# Redesigning a nanobody against an AraC family transcriptional regulator

The target is an AraC family transcriptional regulator from Bacteroidaceae.

Target sequence: MIETLPSGIRLKNLIQSQHTEILSREKNNDKFLHLYDIGAYWVAFERSACRLNGLFSKSELTLFRVPDCVEYVVMASVPADEAEVCLSEFIILHDGIYRKVRSEHSLPTGDYRHWHEMAVRSVLL

Starting nanobody, numbered sequentially along the chain: QVQLAESGGGLVQAGGSLRLSCAASGRTDSIVAMGWFRQAPGKERDFVAGIIFEDGSIYYADSVKGRFTITRDNYKNTLYLQMDSLKPEDTAVYYCKGVTLREDSGELTPVWGQGTLVTVSS

Every structure and outcome here is a computational prediction, and none comes from an assay.

## I51L, L101R and S105E

Problem: What happens with I51L in CDR2 plus L101R and S105E in CDR3?

Solution: The calculation strongly disfavors this mutant and finds no reliable pose. In the starting design, our first incumbent, Ser105 rests against target Lys12, while Ile51 and Leu101 only graze the target. No single change can be blamed.

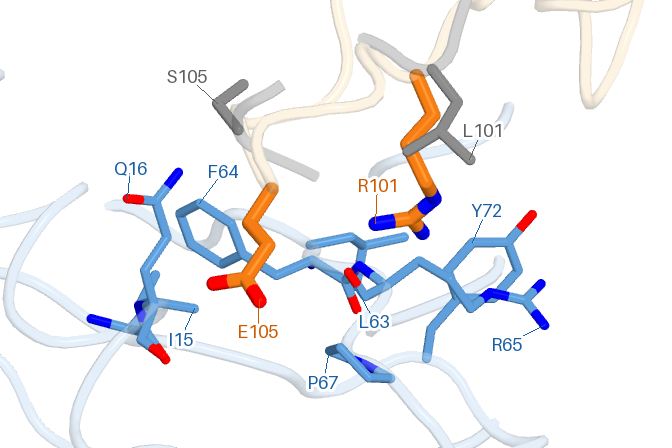
S105E and L101R overlaid on the earlier pose near target Gln16 and Arg65, with old side chains gray, new ones orange and target residues blue. Each close-up shows one of several predicted models, with close polar atoms joined by dashes; a bond that most other predictions lack is treated as absent in the text.

## Y59T

Problem: How does Y59T, a smaller side chain in CDR2, fare?

Solution: It is predicted to bind better and becomes the incumbent. Tyr59 lies against target Arg121 and Leu125, whereas Thr59 hydrogen-bonds to that arginine. A short polar group may suit the charged partner better than an aromatic ring does.

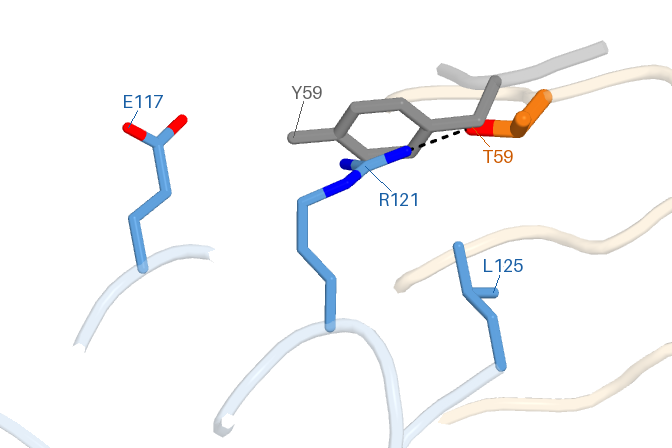
Y59T beside target Glu117, Arg121 and Leu125.

## E54V, K97I and G106V

Problem: What comes of the hydrophobic changes E54V in CDR2 and K97I and G106V in CDR3?

Solution: The predicted effect is strongly negative, with no dependable pose. In the incumbent, Glu54 forms a salt bridge with target Arg65, Gly106 hydrogen-bonds backbone to backbone with that same residue, and Lys97 bonds to the backbone of target Val123 and Leu125. Valine and isoleucine cannot supply the charged interactions, a plausible cost, though the changes are not separated.

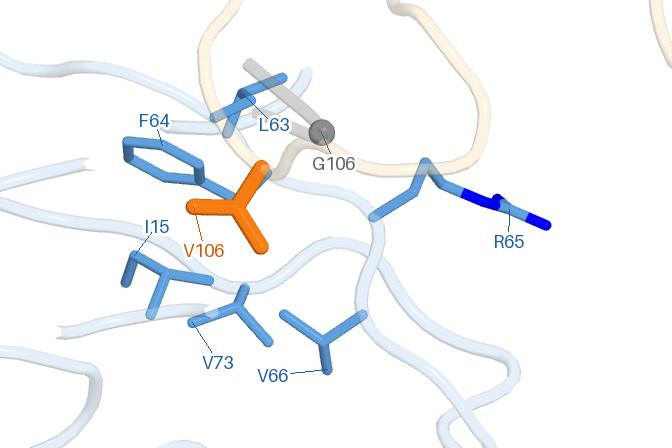
G106V overlaid on the earlier pose near target Ile15, Phe64 and Arg65.

## E107V

Problem: How does CDR3 respond to E107V?

Solution: The modelled interface deteriorates sharply. Glu107 touches target Thr62 and Phe64, but valine keeps only the latter. Next door, binder Leu108 loses its backbone hydrogen bond to target Leu63 and its contact with Phe64. The branched valine may disturb how the loop lies along this strand.

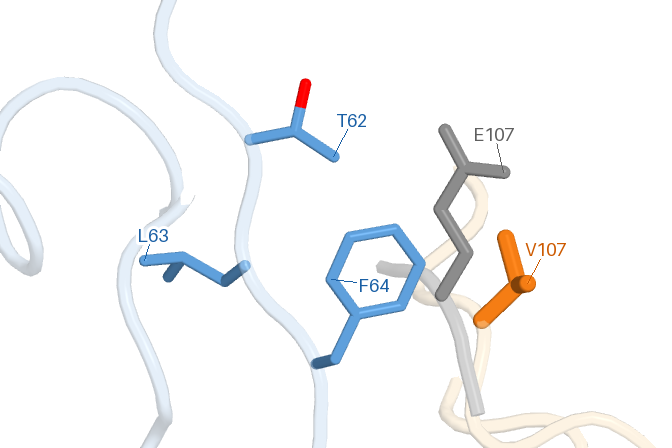
E107V beside target Thr62, Leu63 and Phe64.

## V99E

Problem: What does V99E do by adding a charge to CDR3?

Solution: It is computed to be highly unfavorable. Both side chains contact target Leu124, but a carboxylate is probably a poor neighbor for leucine. Farther along, binder Glu107 loses target Thr62, and binder Leu108 loses target Phe64.

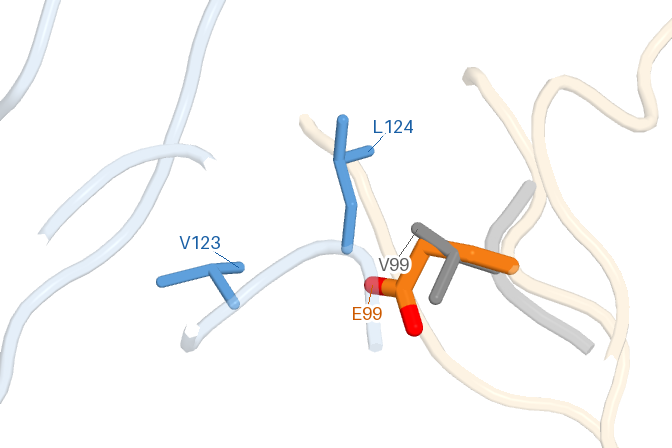
V99E beside target Val123 and Leu124.

## L108A

Problem: What follows from trimming a CDR3 side chain with L108A?

Solution: The calculation favors this mutant, making it the incumbent. Alanine keeps the backbone hydrogen bond and packing with target Leu63, while giving up leucine's contacts with target Phe64 and Tyr72. Lost contacts alone cannot explain a gain, but a smaller residue may let the backbone settle more comfortably.

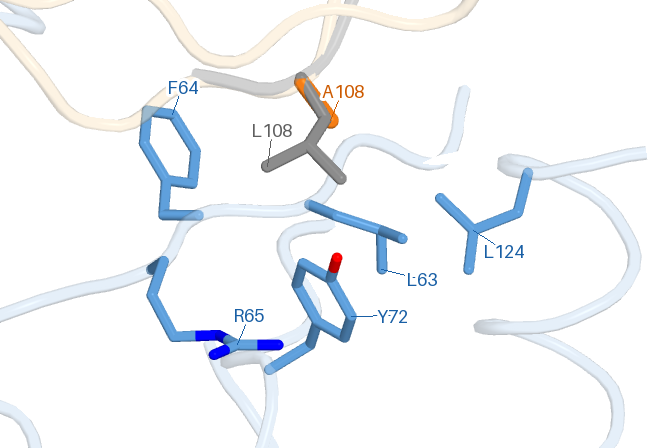
L108A near target Leu63, Phe64 and Tyr72.

## G50F, L101Y and S105R

Problem: How do the larger residues of G50F in CDR2 and L101Y and S105R in CDR3 fare?

Solution: The mutant is predicted to bind far worse, and its placement is uncertain. In the incumbent, Gly50 just brushes target Leu125, Leu101 skims target Arg65 and Tyr72, and Ser105 meets target Lys12. Crowding is possible, but its source is unresolved.

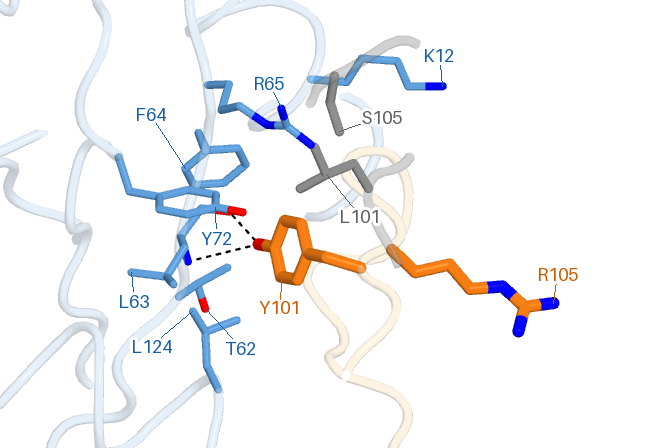
L101Y and S105R near target Lys12, Arg65 and Tyr72.

## G106W

Problem: What happens when G106W puts a large ring into CDR3?

Solution: The predicted effect is large and negative. The pose shifts, and Trp106 lies against target Gly8, Leu11 and Lys12 without glycine's backbone bond to target Arg65. Binder Glu54 loses its salt bridge to that arginine, and binder Asp104 lets go of target Lys12 and Gln16. The ring seems to find room at the expense of existing anchors.

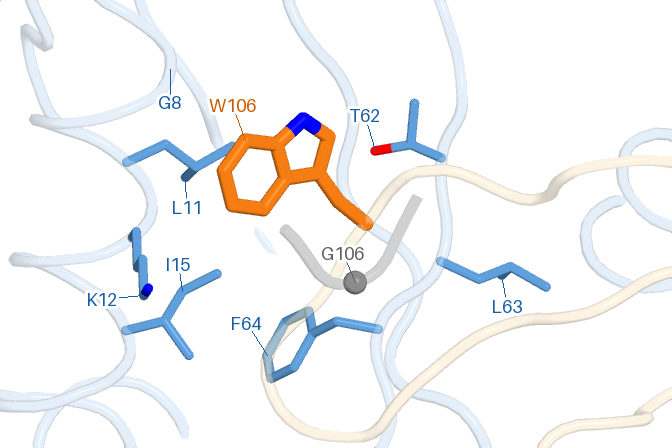
G106W near target Gly8, Leu11 and Lys12, with the old binder overlaid on the new pose.

## D29S, G106W and E107Q

Problem: What if G106W comes with D29S in CDR1 and E107Q in CDR3?

Solution: The modelled interface improves, and all three changes enter the incumbent. Trp106 retains the backbone bond to target Arg65 and packs against target Ile15, Gln16, His19, Arg65, Val66 and Pro67, spanning a helix and a loop. Gln107 keeps target Phe64 but drops Thr62, and position 29 has no steady contact before or after.

Since G106W alone is disfavored, the ring apparently needs one or both companions to sit this way. Which one matters remains open.

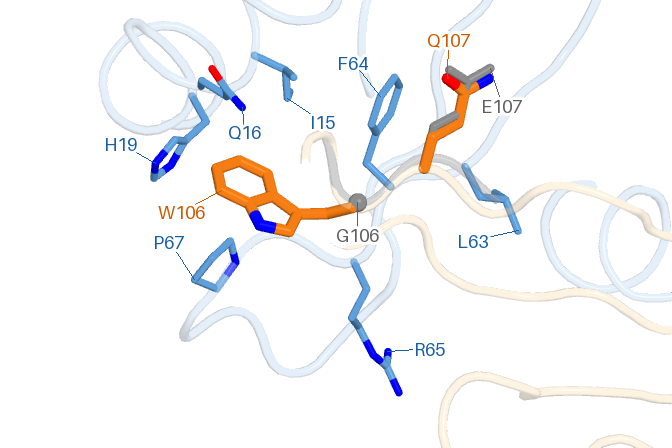
G106W and E107Q near target Ile15, His19, Phe64 and Arg65.

## W106I

Problem: What does W106I, a different hydrophobic residue in CDR3, do?

Solution: It is heavily disfavored by the calculation, which settles on no convincing pose. Isoleucine is probably too small and differently shaped to cover the target surface from His19 to Pro67 as tryptophan does.

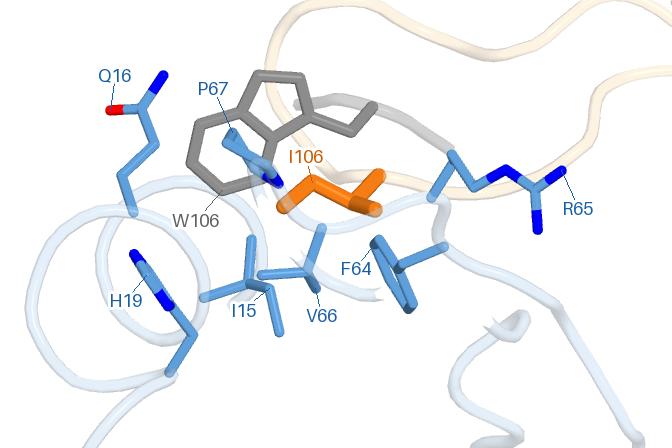
W106I overlaid on the earlier pose near target Ile15, His19 and Pro67.

## I52N, L101I and D104Y

Problem: How does I52N in CDR2 combine with L101I and D104Y in CDR3?

Solution: The mutant is predicted to bind worse. Ile52 packs against target Arg121, Leu124 and Leu125, while asparagine only brushes Leu124. Tyr104 keeps its backbone bond to target Gln16 and still touches Lys12, but lacks aspartate's salt bridge to it.

Binder Ile101 and Glu54 gain contact with target Tyr72, while binder Thr59 loses its bond to target Arg121 and binder Trp106 its packing on target Arg65. The losses seem to outweigh the gains.

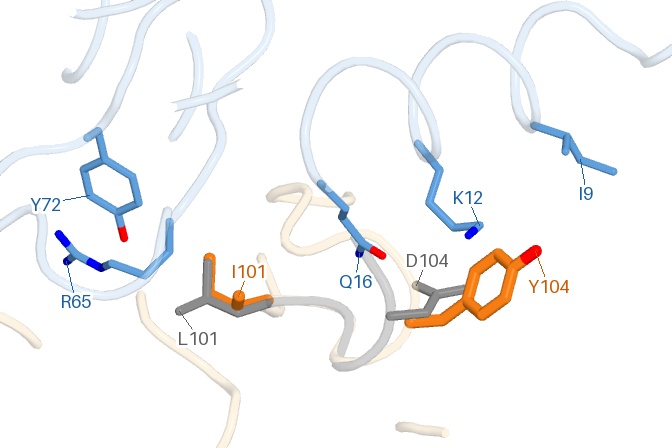
D104Y and L101I near target Lys12, Gln16, Arg65 and Tyr72.

## L101Y

Problem: What does the CDR3 change L101Y do alone?

Solution: Its predicted effect is negative. Tyrosine contacts target Arg65 as leucine does, but binder Trp106 stops packing on that arginine, and binder Asp104 and Ser105 stop packing on target Lys12. The ring may nudge the loop out of position.

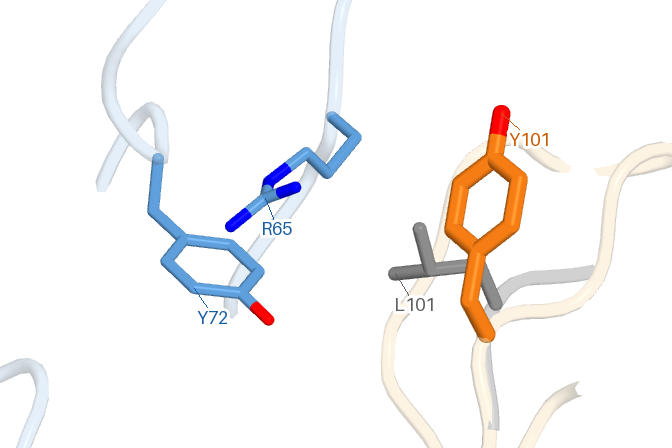
L101Y beside target Arg65 and Tyr72.

## S57Q

Problem: What comes of lengthening a polar CDR2 side chain with S57Q?

Solution: The calculation is essentially indifferent, so Ser57 stays. Both residues hydrogen-bond to target Arg121, suggesting that the bond matters more than side-chain length.

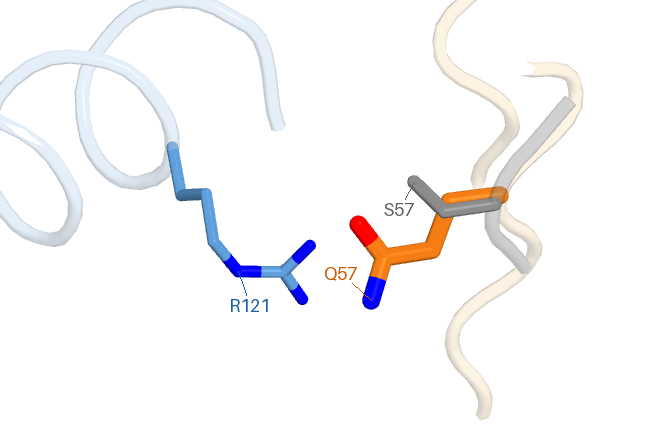
S57Q beside target Arg121.

## V99I, D104I and A108V

Problem: How do V99I, D104I and A108V fare together in CDR3?

Solution: The combination is computed to be unfavorable. Ile99 still meets target Leu124, and Val108 keeps its hold on target Leu63 while adding Tyr72. Ile104 retains the backbone bond to target Gln16 but loses the salt bridge and packing with Lys12.

Binder Thr59 gains target Leu125, but binder Lys97 loses its bond to target Val123 and binder Trp106 its packing on target Arg65. Added hydrophobic contact apparently fails to compensate.

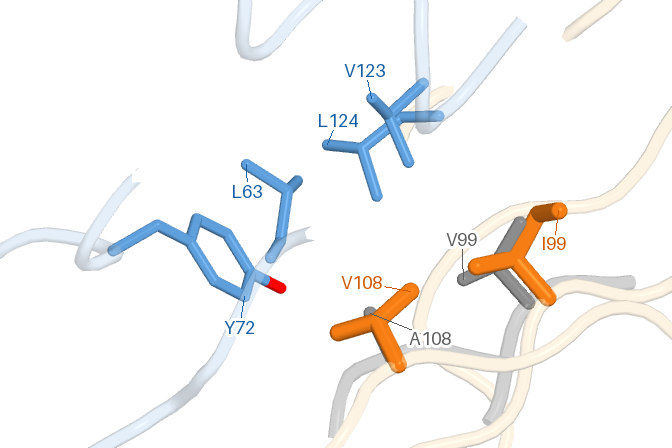
A108V and V99I near target Leu63, Tyr72 and Leu124.

## I51S

Problem: What is the effect of I51S in CDR2?

Solution: Predicted binding is about the same, and the incumbent keeps Ile51. Either residue only grazes target Leu125, so this side chain probably contributes little to the interface.

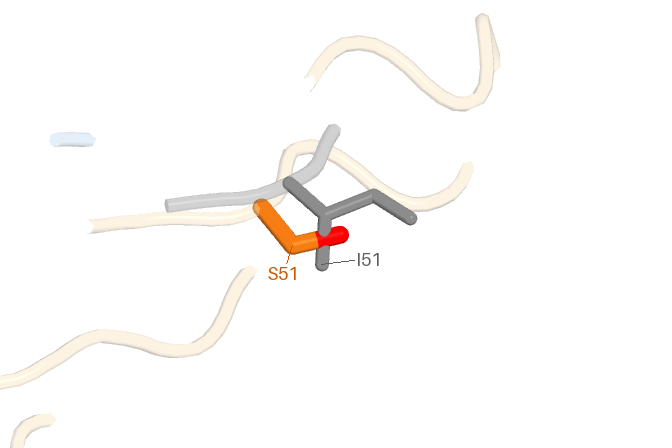
I51S, with no target residue close enough to draw.

## S105F, W106L and A108I

Problem: What happens to CDR3 with S105F, W106L and A108I?

Solution: The modelled interface deteriorates greatly. Phe105 moves from target Lys12 to Arg65, while Leu106 touches Lys12 in place of tryptophan's broad patch and backbone bond. Ile108 reaches target Val123 but loses the backbone bond to Leu63. Binder Asp104 and Lys97 also lose contacts, suggesting a rearranged loop that no single change can be shown to cause.

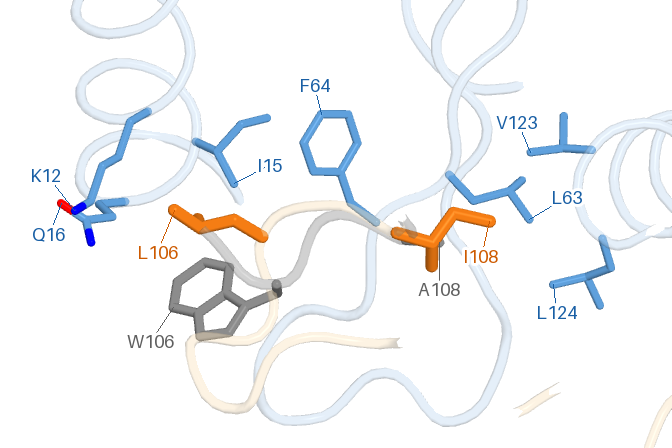
W106L and A108I near target Lys12, Leu63 and Val123.

## A108P

Problem: How does A108P, a proline in CDR3, fare?

Solution: It is predicted to bind much worse. Proline contacts target Leu63 and Leu124, but alanine's backbone bond to Leu63 disappears, plausibly because proline has no amide hydrogen to donate. Binder Lys97 also loses its bond to target Val123, and binder Asp104 its packing on target Lys12 and bond to Gln16.

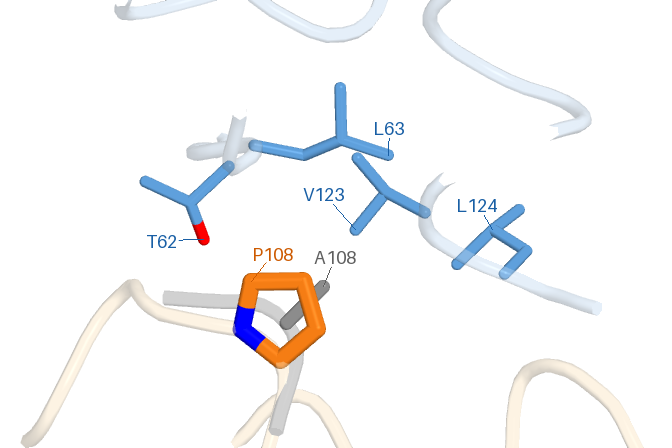
A108P beside target Leu63, Val123 and Leu124.

## S105R

Problem: What does the CDR3 change S105R do alone?

Solution: The calculation disfavors it. Like serine, arginine touches target Lys12, but binder Asp104 no longer packs there, and binder Trp106 loses its packing on target Arg65. A long, positive side chain beside lysine may unsettle the loop.

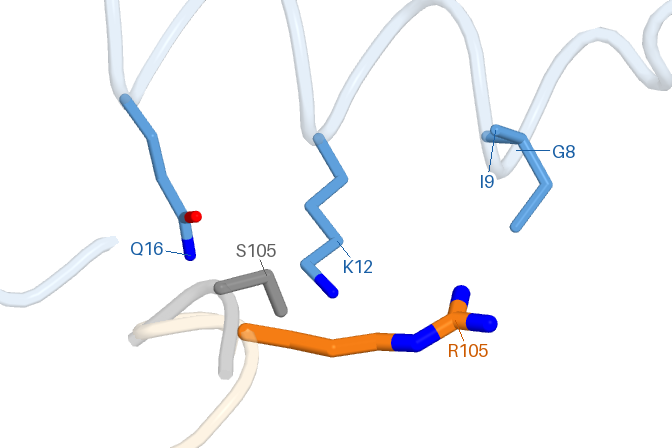
S105R near target Ile9, Lys12 and Gln16.

## The final design

The best design carries D29S, Y59T, G106W, E107Q and L108A. It is predicted to bind far better than the start, with a confidently modelled interface.

Final sequence: QVQLAESGGGLVQAGGSLRLSCAASGRTSSIVAMGWFRQAPGKERDFVAGIIFEDGSITYADSVKGRFTITRDNYKNTLYLQMDSLKPEDTAVYYCKGVTLREDSWQATPVWGQGTLVTVSS

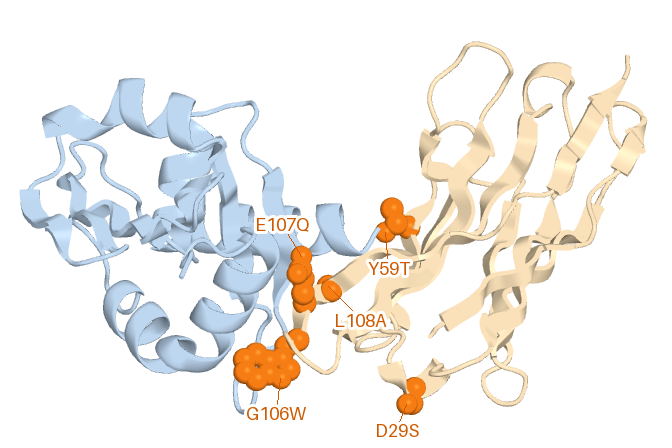
The final complex, with the target pale blue, the binder pale orange and side chains that differ from the start as orange spheres.

## What this target wants

The predictions favor hydrophobic cover for target Leu124 and Leu125, supplied by binder Ala33, Phe47, Ile52 and Val99, with Lys97 bonding to the nearby target backbone. Target Arg121 suits polar partners: threonine at binder position 59, and serine or glutamine at 57. Binder Glu54 and Asp104 pair with target Arg65 and Lys12, though their removal is only tested alongside other changes.

In CDR3, the calculation favors tryptophan at 106 when accompanied by Ser29 and Gln107, and a small alanine at 108, preserving the backbone bonds to target Arg65 and Leu63. It argues against glutamate at 99, tyrosine at 101, arginine at 105, isoleucine at 106, valine at 107 and proline at 108.